# Shaping an antibody Fv against a DUF2250 protein

The target is a DUF2250 domain-containing protein from unclassified Acidobacteriota. The site spans an acidic helix face, a neighbouring strand and the loop beyond it.

Target sequence: MAGRTDADASLKHDLRRGEIIWVLKQDYPHLVTFRHLQLALRDRNIPVARRDLESYLSYLEEGGYIRCESHYDDQEAQNRILAAALTAKGLLLLDKKLTDPGVRF

Starting Fv: VH: QVQLVQSGAEVKKPGSSVKVSCKASGYNFDKYAISWVRQAPGQGLEWIGGIGVNRGIINYNAKFQGRVTITVDKSTTTAYMELSSLRSEDTAVYFCARGRGRSTASALQVWGQGTTVTVSS VL: DIQMTQSPSSLSASVGDRVTITCKASQSIGSALAWYQQKPGKAPKFLIYAASKRASGVPDRFSGSGSGTDFTLTISSLQPEDFATYFCQQYDEDPVTFGQGTKLEIK

Predicted starting complex, target first:
Amino acid sequence: MAGRTDADASLKHDLRRGEIIWVLKQDYPHLVTFRHLQLALRDRNIPVARRDLESYLSYLEEGGYIRCESHYDDQEAQNRILAAALTAKGLLLLDKKLTDPGVRF
Amino acid sequence: QVQLVQSGAEVKKPGSSVKVSCKASGYNFDKYAISWVRQAPGQGLEWIGGIGVNRGIINYNAKFQGRVTITVDKSTTTAYMELSSLRSEDTAVYFCARGRGRSTASALQVWGQGTTVTVSS
Amino acid sequence: DIQMTQSPSSLSASVGDRVTITCKASQSIGSALAWYQQKPGKAPKFLIYAASKRASGVPDRFSGSGSGTDFTLTISSLQPEDFATYFCQQYDEDPVTFGQGTKLEIK
């Protein structure tokens, strides 16, 4: 009950995650670089800070809708996202054969 | 240093359950999936299931669905795998492994030392 | 489920040899393929991800290639520490699956 990560629950974030899936669909099944994603979203009037884009991609990756390529960052003992590709599961969201409350179109 | 340390070896009777722990350290536990993989003597690797720690999304291999429960305790950065209704063919080394990312469908970057589970009467 | 088939099942080679191990997926997995090295009594060691990218600390003599369904691990000049069992793994979809393993033995 308690302990959900509800900081990402707003409609704006849900819609932005949907936009990311649509952008990645254009190059399915190929990787799209982090920088290319930022540019593509900006061209759609959605300028997204690096931290926010990382958060959106992390959400989508955890759900299995995208696969991320990452580089290990020694200072933070974690992988940093360099690129992402839409998965077949991610296509099912676009086709409305799956739903996720944090992803809207 | 990223590390996964598992609980010790277990000897079990058929029909019982086993719960293996996997203590993670040296990284942000929430940012990676944890998977469980087993290896029977002289055999290959078999994925049991995994959990995306942040959202708690669990995926099981259908072969084990109904007999396995995967959980995490974020406060102790520990993952657990419990296998019930044990049979002799469940005798194996059980590994936990951290994925490269948040999805359970990932390459397994860091491995625990393994926990030997022996099921015999 | 995606089946991963490795060949050969075992291989004898000498120090200094170049060896090639193959892995075939039952459907396209793009480049979502990893390779592992395992020595007896030890956990698998992460070698290669994304079909061709070496994990940190893995020597240059290890290389991976392929995409789609056909993948190759090459060791360009075998060293004594390279005698082990090697596994491929697809991570394109759940359940993630492994090849049966290739045992590399000293000749």
């Amino acid at each position: 009950m308690a302990g959900r990560t509800d900081a990402d629950a707003s409609l704006k974030h849900d819609l932005r995650r949907g936009e990311i899936i649509w952008v990645l669909k254009q190059d399915y099944p190929h990787l799209v670089t982090f920088r290319h994603l930022q540019l593509a979203l900006r061209d759609r009037n959605i300028p997204v800070a690096r931290r926010d884009l990382e958060s959106y991609l992390s959400y989508l990756e955890e759900g299995g809708y995208i696969r991320c390529e990452s580089h290990y960052d020694d200072q933070e003992a974690q992988n940093r996202i360099l690129a992402a590709a839409l998965t077949a599961k991610g296509l099912l969201l676009l086709d409305k054969k799956l739903t996720d409350p944090g992803v809207r179109f | 240093q990223v590390q996964l340390v598992q609980s010790g070896a277990e000897v079990k009777k058929p029909g019982s359950s086993v719960k293996v722990s996997c203590k993670a350290s040296g990284y942000n536990f929430d940012k990676y999936a944890i998977s469980w993989v087993r290896q029977a003597p002289g055999q290959g690797l078999e994925w049991i299931g995994g959990i995306g720690v942040n959202r708690g999304i669990i995926n099981y291999n259908a072969k084990f669905q109904g007999r396995v429960t995967i959980t995490v305790d974020k406060s102790t950065t520990t993952a657990y795998m419990e296998l019930s209704s044990l049979r002799s063919e469940d005798t194996a080394v059980y590994f936990c492994a951290r994925g490269r990312g948040r999805s359970t469908a990932s390459a397994l970057q860091v491995w625990g030392q393994g926990t030997t589970v022996t099921v015999s009467s | 489920d995606i089946q991963m088939t490795q060949s050969p099942s075992s291989l004898s080679a000498s120090v200094g040899d170049r060896v090639t191990i193959t892995c075939k997926a039952s459907q396209s997995i793009g480049s979502a393929l990893a390779w592992y090295q395992q020595k007896p009594g030890k956990a698998p060691k992460f070698l290669i991800y994304a079909a061709s990218k070496r994990a940190s600390g893995v020597p240059d003599r290890f290389s991976g290639s392929g995409s789609g369904t056909d993948f190759t691990l090459t060791i360009s000049s075998l060293q004594p520490e390279d005698f082990a069992t090697y596994f491929c793994q697809q991570y394109d979809e759940d359940p993630v699956t492994f090849g049966q393993g290739t045992k590399l033995e000293i000749k």

Binder residues carry H: or L: for the heavy or light chain, and target residues have no prefix. Numbering is sequential along each chain. All structures and outcomes came from computational prediction, not measurement. Each trial was built on and compared with the incumbent, the best design so far.

## Trial 1

With H:Arg102→Tyr + L:Asp92→Asn, computed binding went down. H:Arg102 had hydrogen-bonded to Ser58 and lain against Glu61 and Glu62, while L:Asp92 had formed a salt bridge with Arg67. Both replacements removed a charge complementary to the target, a plausible cause, although the variant could not be placed reliably.

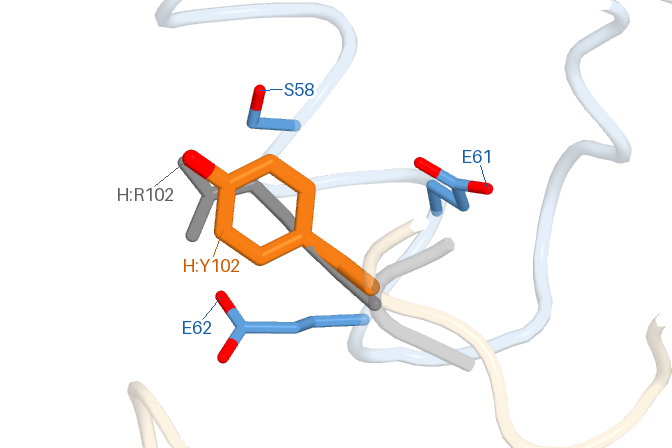
H:Arg102→Tyr beside Ser58, Glu61 and Glu62, with the old side chain gray, the new one orange and target residues blue. The close-ups each come from a single predicted structure, whose polar contacts are dashed; the text goes by what most predictions agree on, which may be fewer bonds.

## Trial 2

H:Val53→Tyr + H:Gly101→His made the Fv far less likely to bind, by the model. The original residues, in CDR-H2 and CDR-H3, had only grazed Glu62 and Glu61, respectively. No dependable pose emerged; perhaps the rings did not fit so near the helix.

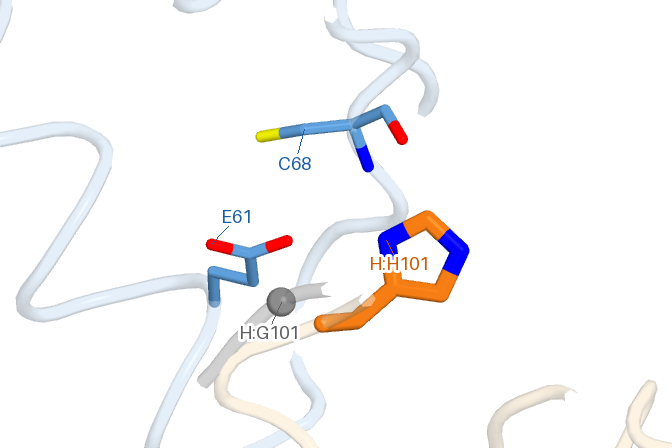
H:Gly101→His near Glu61 and Cys68.

## Trial 3

H:Tyr32→His + H:Arg102→Tyr left computed binding about the same, and the incumbent stayed. In CDR-H1, H:Tyr32 had rested against Gln78 and Asn79 and hydrogen-bonded to the Asn79 backbone; histidine merely brushed Tyr72 and Asn79. H:Tyr102 kept arginine's helix packing and backbone bond to Glu61 but lost the Ser58 hydrogen bond. The tie could have concealed opposing effects.

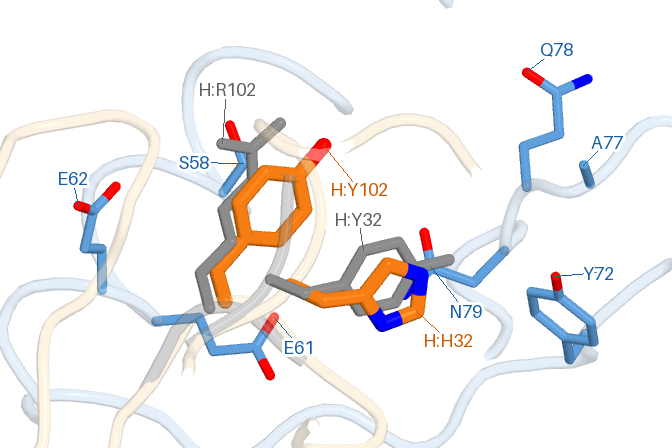
H:Tyr32→His + H:Arg102→Tyr with Ser58, Glu61, Glu62, Tyr72, Gln78 and Asn79.

## Trial 4

H:Tyr32→His + H:Arg102→Phe was expected to hurt. This variant differed from the previous one only by the hydroxyl at H:102, suggesting that a wholly nonpolar ring suited the polar helix face poorly. There was no reliable pose to confirm that explanation.

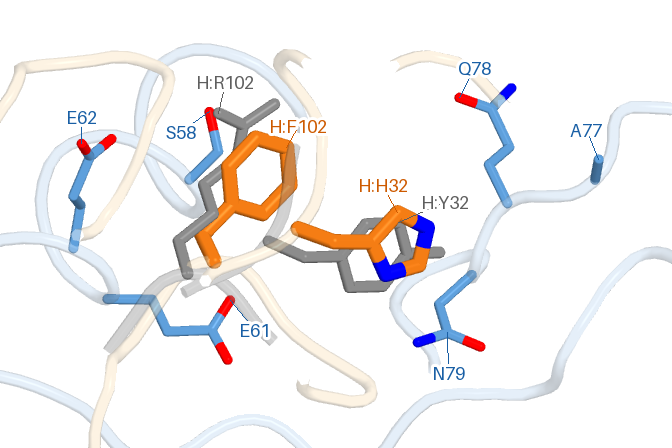
H:Tyr32→His + H:Arg102→Phe with Ser58, Glu61, Glu62, Gln78 and Asn79.

## Trial 5

Computed binding went up with H:Tyr32→His + L:Ala32→Tyr, which became the incumbent. H:His32 settled against Tyr72 instead of Gln78 and Asn79, and H:Lys31 lost its hydrogen bond to Gln78. In CDR-L1, L:Tyr32 met Arg67 as alanine had, though a ring offers arginine a broader surface. The L:Tyr91 backbone also gained a hydrogen bond to Arg67. This trial alone could not apportion the credit.

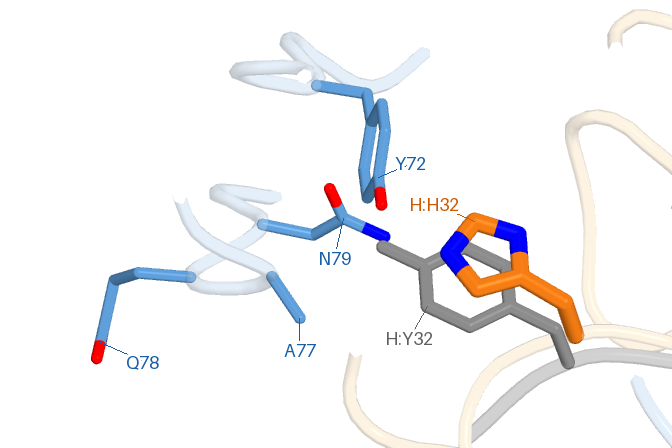
H:Tyr32→His among Tyr72, Ala77, Gln78 and Asn79.

## Trial 6

H:Tyr27→Thr + H:Ser103→Gly + H:Ala105→Ser lowered computed binding. H:Thr27 and H:Gly103 made only glancing contacts. Arg67 lost both its hydrogen bond to the H:105 backbone and its salt bridge to L:Asp92, which may have outweighed a new salt bridge between H:Arg100 and Glu69.

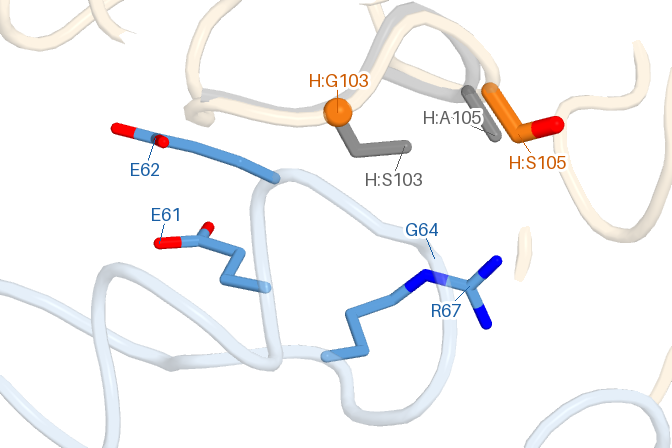
H:Ser103→Gly + H:Ala105→Ser near Glu61, Glu62, Gly64 and Arg67.

## Trial 7

After H:Gly26→Ala + L:Tyr32→Ala, computed binding was essentially unchanged, so neither replacement was kept. H:26 had no lasting target contact before or after. L:Ala32 still met Arg67, the L:Tyr91 backbone bond disappeared, and H:Asn28 gained contact with Ala77. That the tyrosine could go suggested that H:His32 had supplied much of the gain in trial 5.

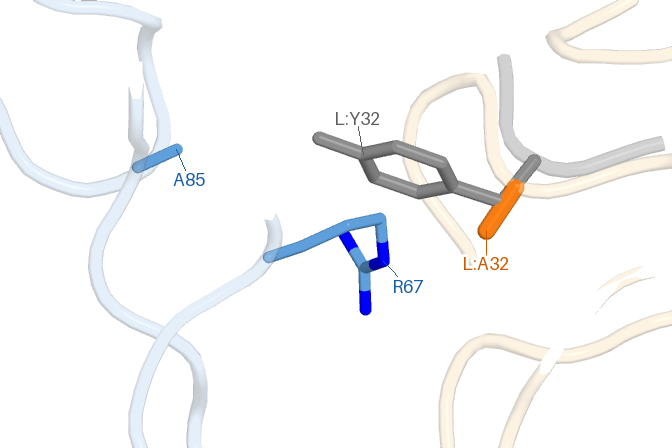
L:Tyr32→Ala beside Arg67 and Ala85.

## Trial 8

H:Gly52→Asn + H:Asn54→Lys was expected to hurt badly. In CDR-H2, H:Asn54 had leaned on Glu62, whereas H:Gly52 had no consistent target contact. Lysine would seem to suit a nearby glutamate, so the loop may instead have needed glycine's small size or flexibility. The variant's placement was too uncertain to tell.

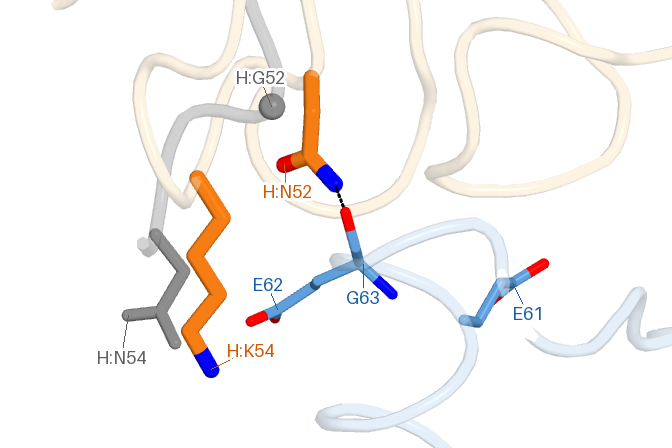
H:Gly52→Asn + H:Asn54→Lys near Glu61, Glu62 and Gly63.

## Trial 9

H:Lys31→Val + H:Arg55→Tyr made binding more likely, by the model, and both were carried forward. H:Arg55 had hydrogen-bonded to Tyr59 and formed a salt bridge with Asp100. Tyrosine gave these up but kept the packing against Tyr59 and Glu62, and its backbone bonded to Glu62.

H:Val31 only skimmed Asn79, where lysine had made no stable contact. Nearby, however, H:Tyr27 now met Asp74, and H:Asn28 packed against Ala77 and bonded to its backbone. Aromatic packing on the helix, a better-seated CDR-H1, or both could explain the gain.

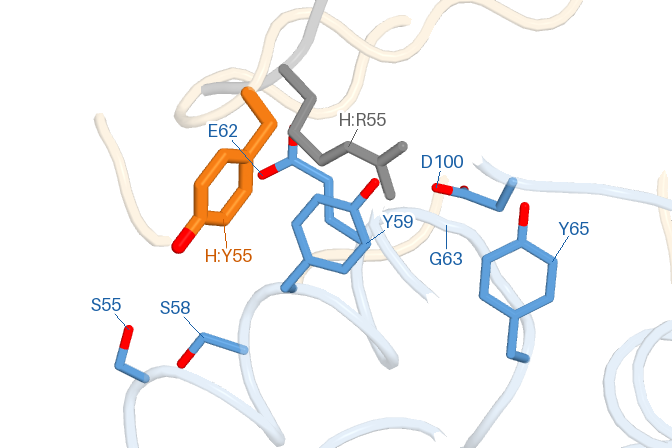
H:Arg55→Tyr with Ser58, Tyr59, Glu62 and Asp100.

## Trial 10

Computed binding fell sharply with H:Gly26→Tyr + H:Arg98→Trp + H:Ser103→Asn. H:Arg98, at the base of CDR-H3, had formed a salt bridge with Asp74 that tryptophan could not reproduce. The other replacements added bulk where small residues had skirted Asp74 and the helix. Lost charge and crowding were both plausible, but no trustworthy pose distinguished them.

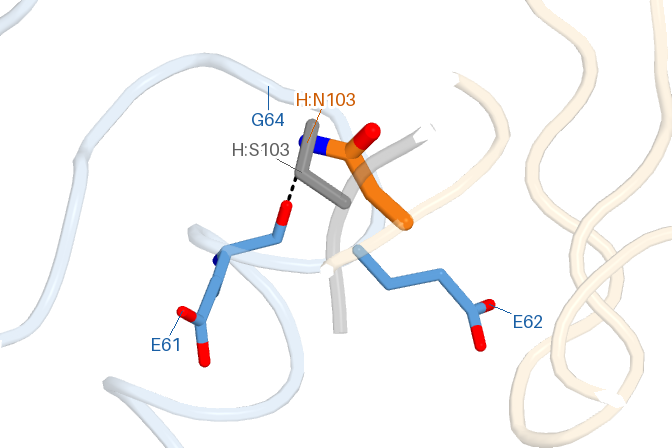
H:Ser103→Asn near Glu61, Glu62 and Gly64.

## Trial 11

H:Arg102→Tyr + L:Tyr32→Ala left the Fv less likely to bind, by the model. H:Tyr102 preserved the helix packing but lost the Ser58 hydrogen bond and a salt bridge to Glu61. L:Ala32 hardly reached Arg67, which tyrosine had both packed against and hydrogen-bonded to. New hydrogen bonds to Ser70, Tyr72 and Asn79 apparently did not compensate, especially as Asp74 lost its contacts with H:Val2, H:Tyr27 and H:Arg98.

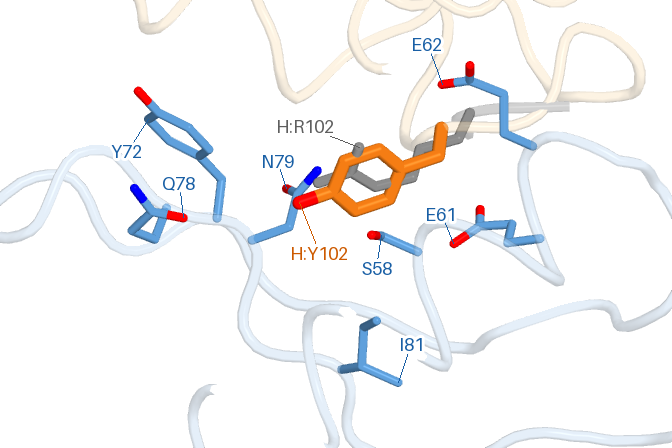
H:Arg102→Tyr with Ser58, Glu61, Glu62, Tyr72 and Asn79.

## Trial 12

With H:Gly26→Lys + H:Asn28→Val, computed binding dropped. Glycine had lightly touched Asp74, yet lysine found no steady partner despite its complementary charge. Valine, lacking asparagine's amide, lost the hydrogen bond and packing at Ala77, and H:Tyr27 parted from Asp74. CDR-H1 seemed to have loosened from the target loop.

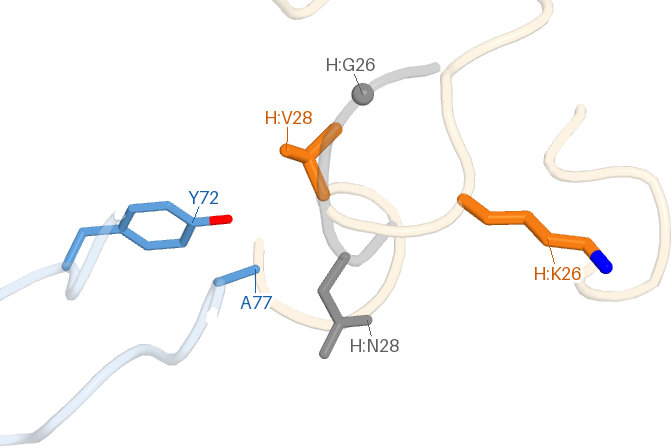
H:Gly26→Lys + H:Asn28→Val near Tyr72 and Ala77.

## Trial 13

H:Asn28→Tyr + H:Asn54→Arg + H:Gly56→Asp was expected to help and became the incumbent. H:Tyr28 traded the hydrogen bond to Ala77 for wider packing across Gln75, Glu76 and Ala77. H:Arg54 and H:Asp56 bonded to Glu62 through their backbones, as their predecessors had. The ring's reach was the clearest change, but its contribution was not isolated.

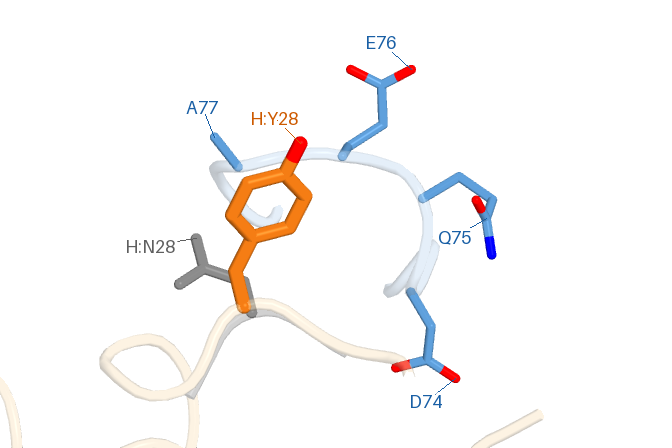
H:Asn28→Tyr alongside Asp74, Gln75, Glu76 and Ala77.

## Trial 14

H:Gly52→Glu + H:Arg98→Thr sent computed binding far down. Glutamate put bulk and negative charge where glycine had just touched Glu62, and threonine removed the salt bridge to Asp74. Either could have been responsible, and the model found no convincing pose.

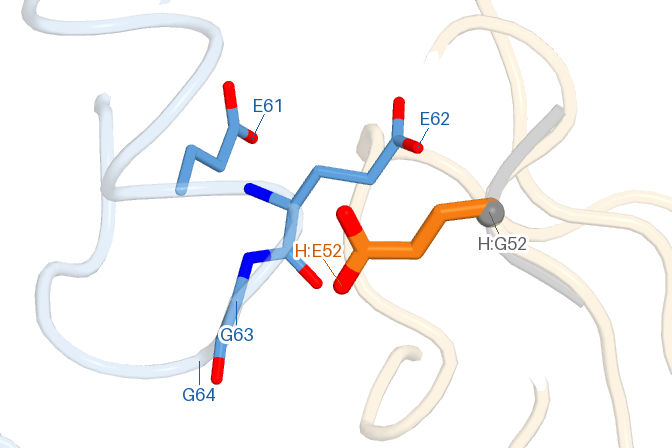
H:Gly52→Glu, laid onto the incumbent's pose, near Glu61, Glu62, Gly63 and Gly64.

## Trial 15

With H:Tyr28→Thr + H:Arg102→Asp + L:Tyr32→Ala, binding became much less likely, by the model. The rings that had covered Gln75 to Ala77 and Arg67 were gone. H:Arg102 had hydrogen-bonded to Ser58 and Asn79; the shorter aspartate might instead have been repelled by Glu61 and Glu62. Without a reliable pose, this remained an inference.

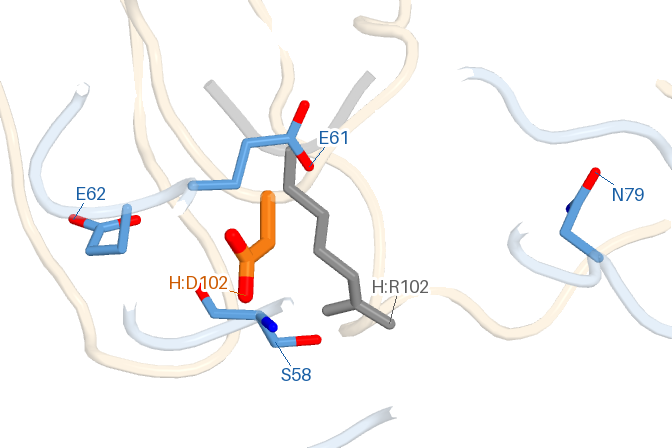
H:Arg102→Asp with Ser58, Glu61, Glu62 and Asn79.

## What the target wants from a binder

The best design came from trial 13 and retained the replacements from trials 5 and 9. Its computed binding was far above that of the start, and its interface was predicted with confidence.

Final Fv: VH: QVQLVQSGAEVKKPGSSVKVSCKASGYYFDVHAISWVRQAPGQGLEWIGGIGVRYDIINYNAKFQGRVTITVDKSTTTAYMELSSLRSEDTAVYFCARGRGRSTASALQVWGQGTTVTVSS VL: DIQMTQSPSSLSASVGDRVTITCKASQSIGSYLAWYQQKPGKAPKFLIYAASKRASGVPDRFSGSGSGTDFTLTISSLQPEDFATYFCQQYDEDPVTFGQGTKLEIK

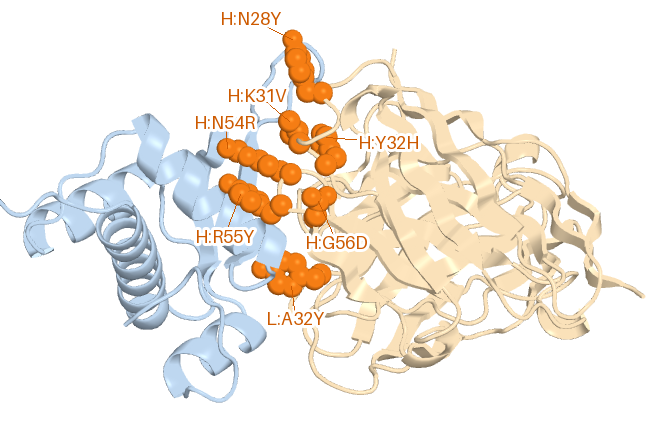
The whole final complex, with the target pale blue, the binder pale orange and side chains that differ from the start as orange spheres.

On the helix, the predictions favored arginine at H:102, combining packing, hydrogen bonding and positive charge near Ser58, Glu61 and Glu62. Beside it, the best design set H:Tyr55 against Tyr59 and held Glu62 with the backbone of H:54 to H:56.

Along the loop, they favored H:Arg98 opposite Asp74, together with ring side chains: H:Tyr27 on Asp74, H:Tyr28 across Gln75 to Ala77, and H:His32 on Tyr72. On the strand, Arg67 paired with acidic L:Asp92 and rested against L:Tyr32, whose own benefit was less certain.

Because the replacements came in groups, these preferences remained inferences. With that caution, the predictions argued against enlarging H:Gly52, crowding H:Val53 and H:Gly101, putting an acid or a wholly nonpolar ring at H:102, and removing the charged partners of Asp74 and Arg67.